A binder for this site has to satisfy oily and charged groups at close quarters. The target, a DUF2087 domain-containing protein from Arthrobacter terrae, presents Leu67 and Trp69 on its strands alongside Arg60 and Arg61, with acidic residues in the surrounding loops and helices. Covering the hydrophobic side chains generally pays, while burying a charge without a partner costs.

The binder is a nanobody, numbered sequentially along its chain. Every structure and outcome here comes from a prediction model, and no binding has been measured.

Target sequence: MLTGIPRNAADRDEVLAHLVIRLFGTEDVLSEPEVNRLLSTVTADVPTLRRALVDFAFLRRDRDGSLYWRTA

Starting nanobody: EVQLVESGGGLVQPGGSLRLSCAASGSTSSIDLKAWYRQAPGKGRELVAGIIRSGFTRYADSVKGRFTISRDNAKNTLYLQMNSLRPEDTAVYYCAFDDPRVPNSGGIAYWGQGTLVTVSS

Predicted complex (target, then binder):
Amino acid sequence: MLTGIPRNAADRDEVLAHLVIRLFGTEDVLSEPEVNRLLSTVTADVPTLRRALVDFAFLRRDRDGSLYWRTA
Amino acid sequence: EVQLVESGGGLVQPGGSLRLSCAASGSTSSIDLKAWYRQAPGKGRELVAGIIRSGFTRYADSVKGRFTISRDNAKNTLYLQMNSLRPEDTAVYYCAFDDPRVPNSGGIAYWGQGTLVTVSS
């Protein structure tokens, strides 16, 4: 269970990259509830992790969260 | 930069069909998602269907089995085949393309002007 996102950019990117590969497929096109369900397996603070994955370009989304997909 | 132009909208009776087209100009080689959205009067804009670079698709529950998204990469064109149309499908339909080189803070990068679909007897 992840307790926080590293503040160091290299450590943060390593953690986020590992999580995105572990939790999401390259063919996944998901809703926000589906993303939340996957993230809940690794964190109690789903909104923070979801935001980080988007902010640091591991996931992309539309504005209202109807559609999420992996960047890489 | 990408410019998108939708066409194919119009007036149709319930149960009818329409095919929307979205012609893209500019370089689209970096585009990782192409999608259709719609906005009915007095409502927010909602996803209809999306297709990612690999070809995998997603549909809104309200249109599954009736609408089909497809693309022709050689023509830089995105399509939406709409069958079994209902009055609830009445909306302005927008084409949207996403470029992962553009920051995602505001959502999808490129939008068309929209094409109106009216389903009414």

Each variant is built on the best design so far, called the parent, and compared with it.

Glutamate in place of Gly107, in the binder's CDR3, is predicted to bind more loosely than the parent. The glycine only grazes the target's Arg61, Asp62 and Arg63, whereas glutamate forms a salt bridge with Arg63. Losing glycine's flexibility may cost more than that charge pair returns.

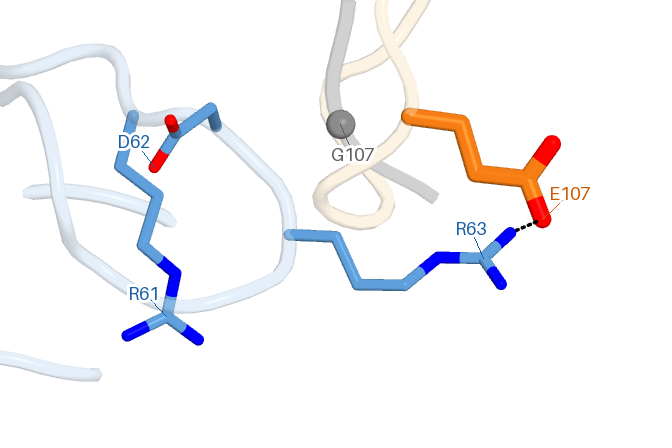
Glutamate in place of Gly107 near Arg61, Asp62 and Arg63, with the old side chain gray, the new one orange and target residues blue. In every panel, a dashed line is a polar contact in that particular model; the text counts only contacts that most of the models share.

Introduce asparagine in place of Arg58, in CDR2, and you get a steep decline in predicted binding. The arginine lies against the target's Val29, Leu30, Ser31 and Leu67, hydrogen-bonds to the Val29 backbone and forms a salt bridge with Glu34. Short, neutral asparagine presumably cannot do these jobs, though the model finds no reliable pose to inspect.

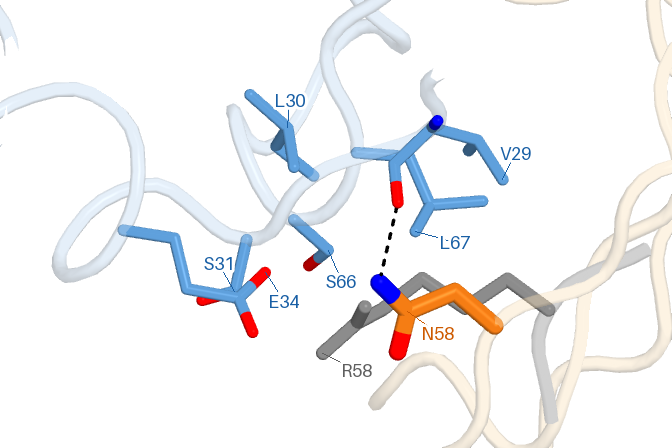
Asparagine in place of Arg58, with the target's Val29, Leu30, Ser31, Glu34 and Leu67.

Methionine in place of Leu33, in CDR1, seems to help predicted binding. Both side chains rest on the target's Leu67 and Trp69, so the contacts leave the gain unexplained, although a flexible, unbranched chain may fit this hydrophobic patch more comfortably. Met33 is carried forward.

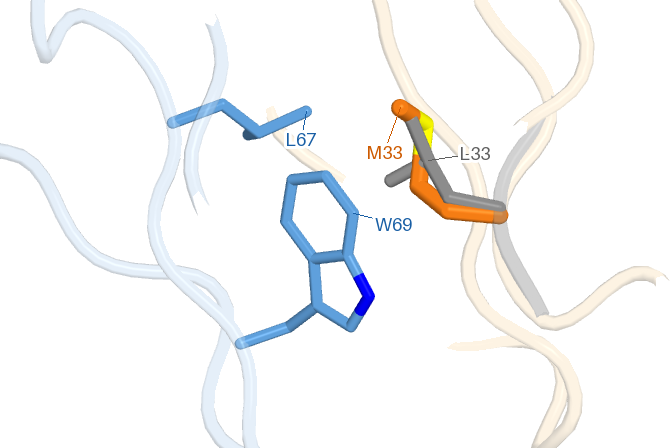
Methionine in place of Leu33, beside the target's Leu67 and Trp69.

With serine in place of Asn104, in CDR3, modelled binding gets much worse. Asparagine leans on the target's Arg60 and hydrogen-bonds to the Arg61 backbone. Serine manages only a hydrogen bond to Arg60, and the binder's Asp98 loses its packing against that arginine. Serine may be too small to support this part of the interface.

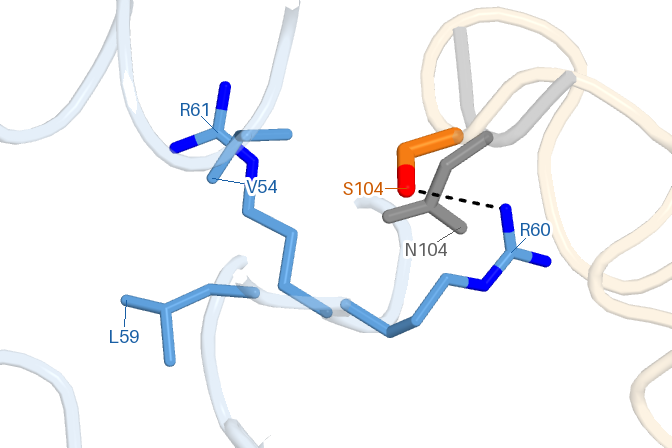
Serine in place of Asn104, with the target's Val54, Leu59, Arg60 and Arg61.

Leucine in place of Pro100, also in CDR3, is predicted to be far looser than the parent. Proline sits against the target's Arg60, and its rigid ring may hold the loop in shape. The leucine variant has no trustworthy pose, so that explanation is tentative.

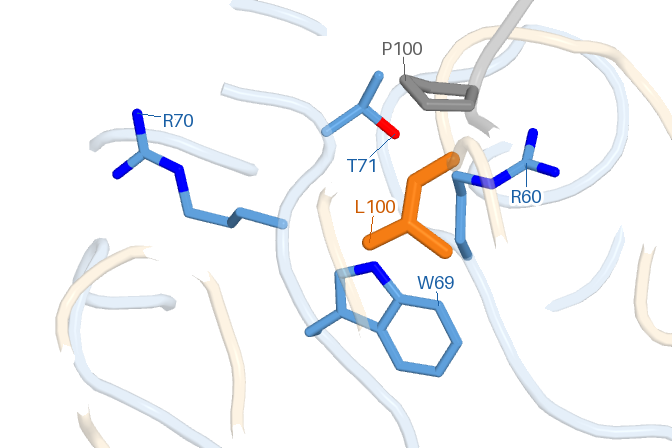
Leucine in place of Pro100, laid onto the earlier design's pose near the target's Arg60 and Trp69.

Put serine in place of Pro100 and aspartate in place of Gly106, both in CDR3, and computed binding declines. Serine hardly reaches the target's Arg60, and aspartate gives up the glycine's backbone hydrogen bond to Arg63, although the binder's Asp32 gains a salt bridge with Arg60. The result fits a need for proline, but either change could be responsible.

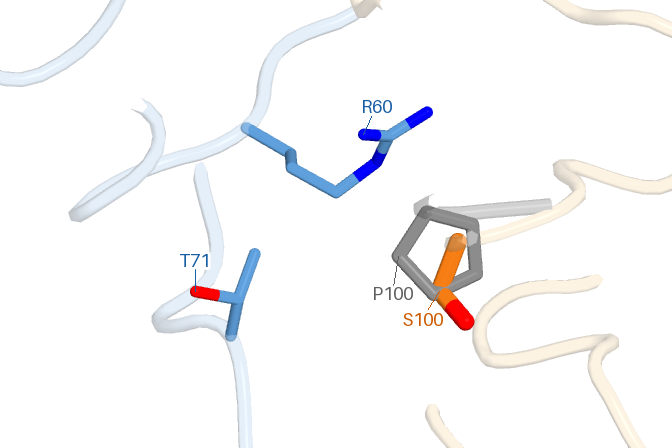
Serine in place of Pro100, with the target's Arg60 and Thr71.

Alanine in place of Thr57 in CDR2, together with leucine in place of Ile108 in CDR3, appears to help binding in the model. Position 57 goes from brushing the target's Val29 to no consistent contact, and position 108 stays against Asp62.

More happens elsewhere: the binder's Met33 reaches Val29, and Asn104 engages the target's Val54 backbone and Ala57, while Asp32 lets go of Trp69 and Tyr37 loses its packing on Asp62. The interface seems to resettle, and neither change can be credited alone. Both join the parent.

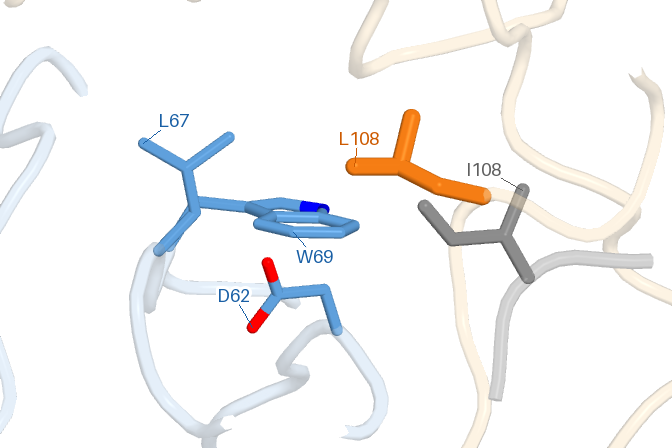
Leucine in place of Ile108, with the target's Asp62, Leu67 and Trp69.

As for glycine in place of Phe56, in CDR2, predicted binding gets better. The phenyl ring lies on the target's Glu27, a poor chemical match for it. Glycine scarcely meets Glu27 or Val29, but the binder's Ser54 now hydrogen-bonds to the Thr26 backbone. Removing the bulk plausibly lets the loops settle together, and Gly56 is kept.

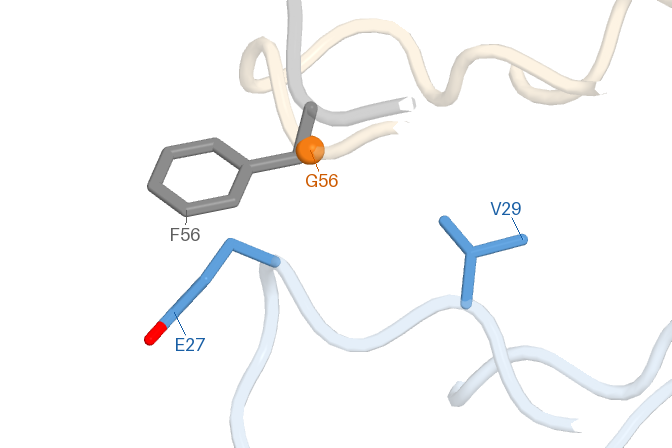
Glycine in place of Phe56, near the target's Glu27 and Val29.

Leucine in place of Asn104 is probably indistinguishable from the parent in predicted binding. Asparagine's hydrogen bonds to the target's Val54, Arg60 and Arg61 disappear, but leucine packs against both arginines, and the binder's Asp32 returns to Trp69. Set beside the serine result, on an earlier parent, this suggests that filling the space matters more than polarity.

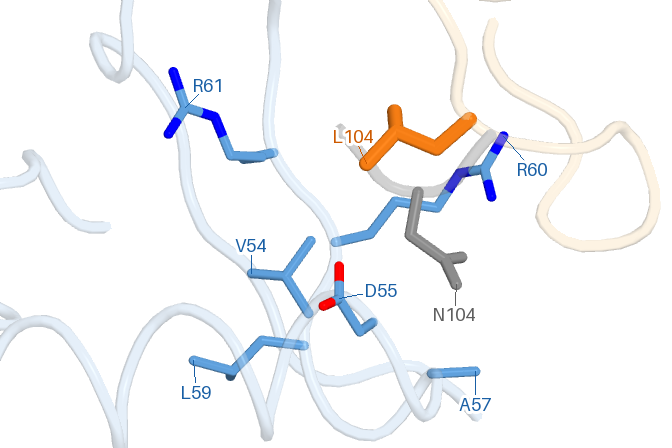
Leucine in place of Asn104, with the target's Val54, Ala57, Arg60 and Arg61.

Introduce valine in place of Ala35 in CDR1 and tyrosine in place of Val102 in CDR3, and the model shows no real shift in binding. Valine makes fuller contact with the target's Leu67, but the binder's Met33 loses its own, perhaps an even trade. Position 102 keeps its hydrogen bond to Arg60, which uses the backbone and needs no particular side chain. The parent stands.

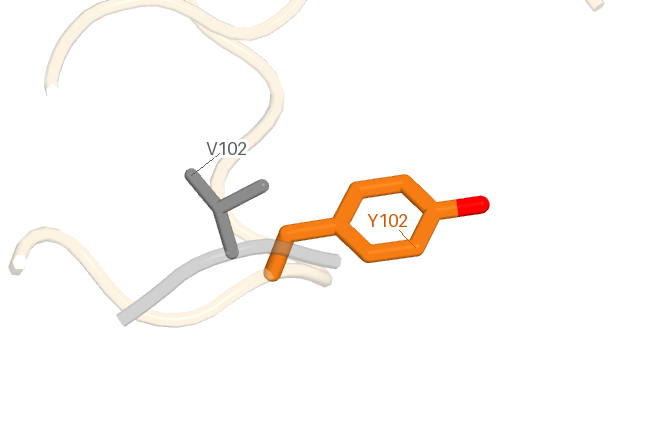
Tyrosine in place of Val102, with the old binder laid onto the new pose and no target residue close enough to draw.

Threonine in place of Asp98 with asparagine in place of Ser105, both in CDR3, seems to hurt predicted binding. Threonine gives up the aspartate's salt bridge with the target's Arg60 and its packing on Trp69, while asparagine loses the serine's contact with Arg61. The binder's Asp32 takes up both Arg60 and Trp69, apparently without making up the difference. The lost charge is a likely cause, but it is not tested alone.

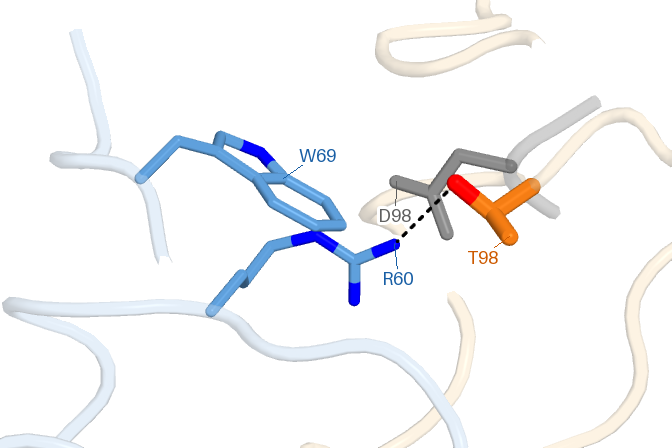
Threonine in place of Asp98, beside the target's Arg60 and Trp69.

With leucine in place of Met33 and threonine in place of Ser105, computed binding gets much worse. Leucine still touches the target's Val29, Leu67 and Trp69, and threonine keeps the contact with Arg61 while adding a backbone hydrogen bond to Arg63. Nothing in these contacts accounts for the drop.

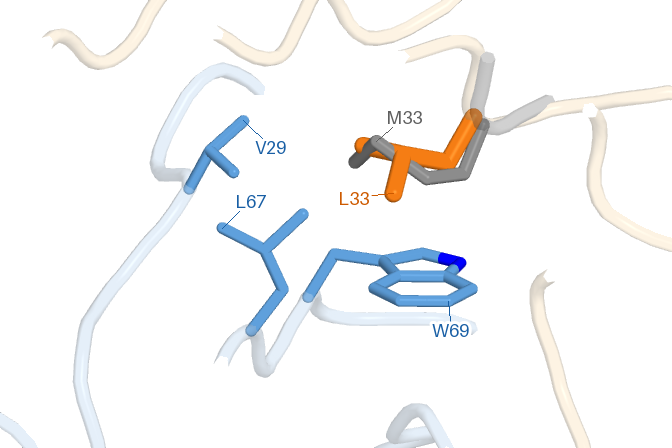
Leucine in place of Met33, with the target's Val29, Leu67 and Trp69.

Asparagine in place of Ile52 in CDR2, paired with lysine in place of Ser105, is expected to bind about as well as the parent. Isoleucine packs against the target's Glu27, Val29 and Trp69. Asparagine keeps Val29 and hydrogen-bonds to the backbone of Thr26 and Asp28, so polar contacts may stand in for hydrophobic ones here. Lysine leaves Arg61 and finds no regular partner.

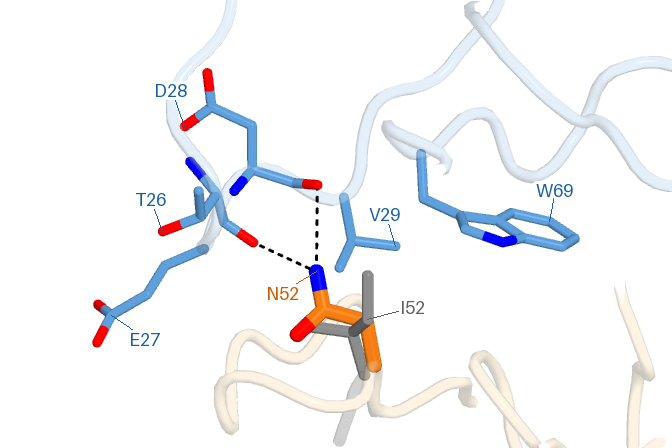
Asparagine in place of Ile52, with the target's Thr26, Glu27, Asp28, Val29 and Trp69.

Put arginine in place of Ser105 alone and you get essentially no shift in predicted binding. It too leaves the target's Arg61 without settling elsewhere. The binder's Asn104 slips off the target's Val54 and Ala57, while Asp32 regains Trp69. The serine's contact therefore looks dispensable.

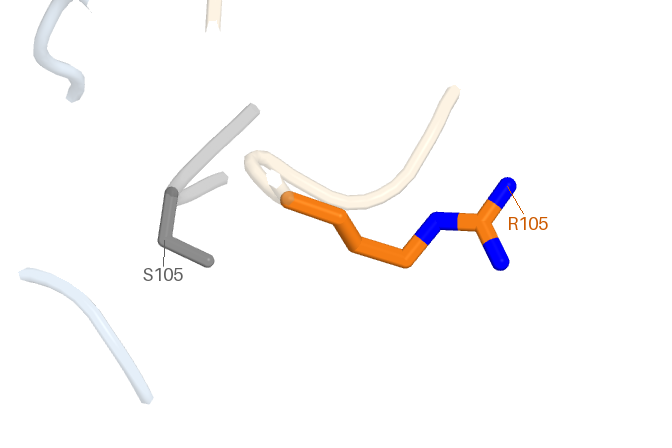
Arginine in place of Ser105, with the old binder laid onto the new pose and no target residue near enough to show.

Leucine in place of Met33, by itself, appears to hurt modelled binding. Leucine holds the target's Leu67 and Trp69 but loses Val29. Methionine is consistently preferred even where the contacts match, which points to a subtler matter of fit. The drop is smaller than when Thr105 accompanies it, suggesting that threonine adds a cost in that pairing.

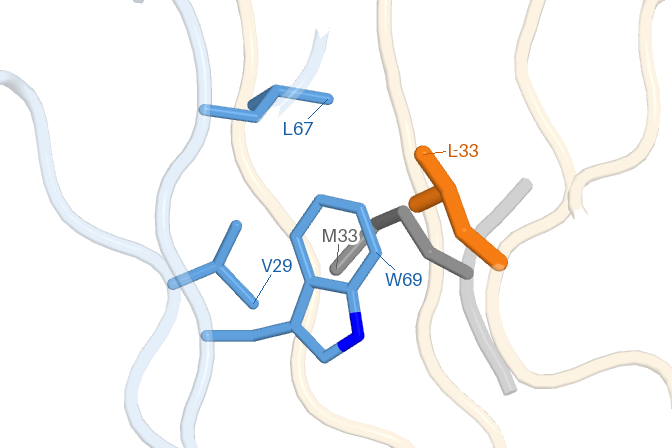
Leucine in place of Met33, shown against the target's Val29, Leu67 and Trp69.

When it comes to alanine in place of Gly56, predicted binding stays about where it was. The methyl group meets the target's Glu27, and the binder's Ser54 exchanges its hydrogen bond to Thr26 for packing on Glu27. Small size thus seems more important than glycine itself or that particular bond. The parent keeps Gly56.

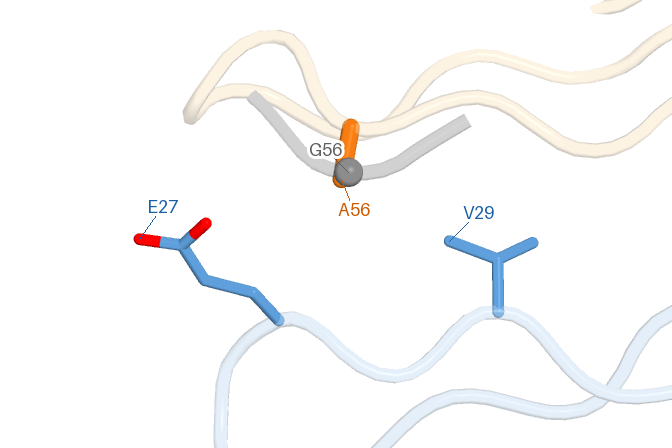
Alanine in place of Gly56, near the target's Glu27 and Val29.

The best design overall carries Met33, Gly56, Ala57 and Leu108. It is predicted to bind far better than the starting nanobody, with a confidently modelled interface.

Final nanobody: EVQLVESGGGLVQPGGSLRLSCAASGSTSSIDMKAWYRQAPGKGRELVAGIIRSGGARYADSVKGRFTISRDNAKNTLYLQMNSLRPEDTAVYYCAFDDPRVPNSGGLAYWGQGTLVTVSS

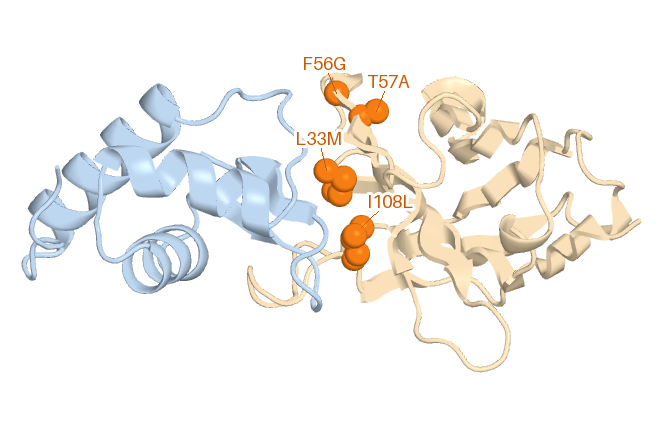
The final complex, with the target pale blue, the binder pale orange and side chains that differ from the start as orange spheres.

For this target, the predictions favor a flexible methionine at binder position 33, over the target's Val29, Leu67 and Trp69, and a long, positive Arg58 reaching Glu34. Around the target's Arg60, they favor a CDR3 with rigid Pro100, a side chain of asparagine's or leucine's size at 104 and probably an acidic Asp98. Position 56 does best small, and Ala57 and Leu108 are supported as a pair. Framework residues Tyr37, Arg45 and Leu47 also meet the target between Asp62 and Leu67, though they are untested.

Positions 35, 52, 102 and 105 tolerate some changes, mostly tried in pairs. The predictions argue against shortening Arg58, replacing Pro100 or shrinking Asn104, and against phenylalanine at 56, glutamate at 107 and leucine at 33, especially alongside Thr105.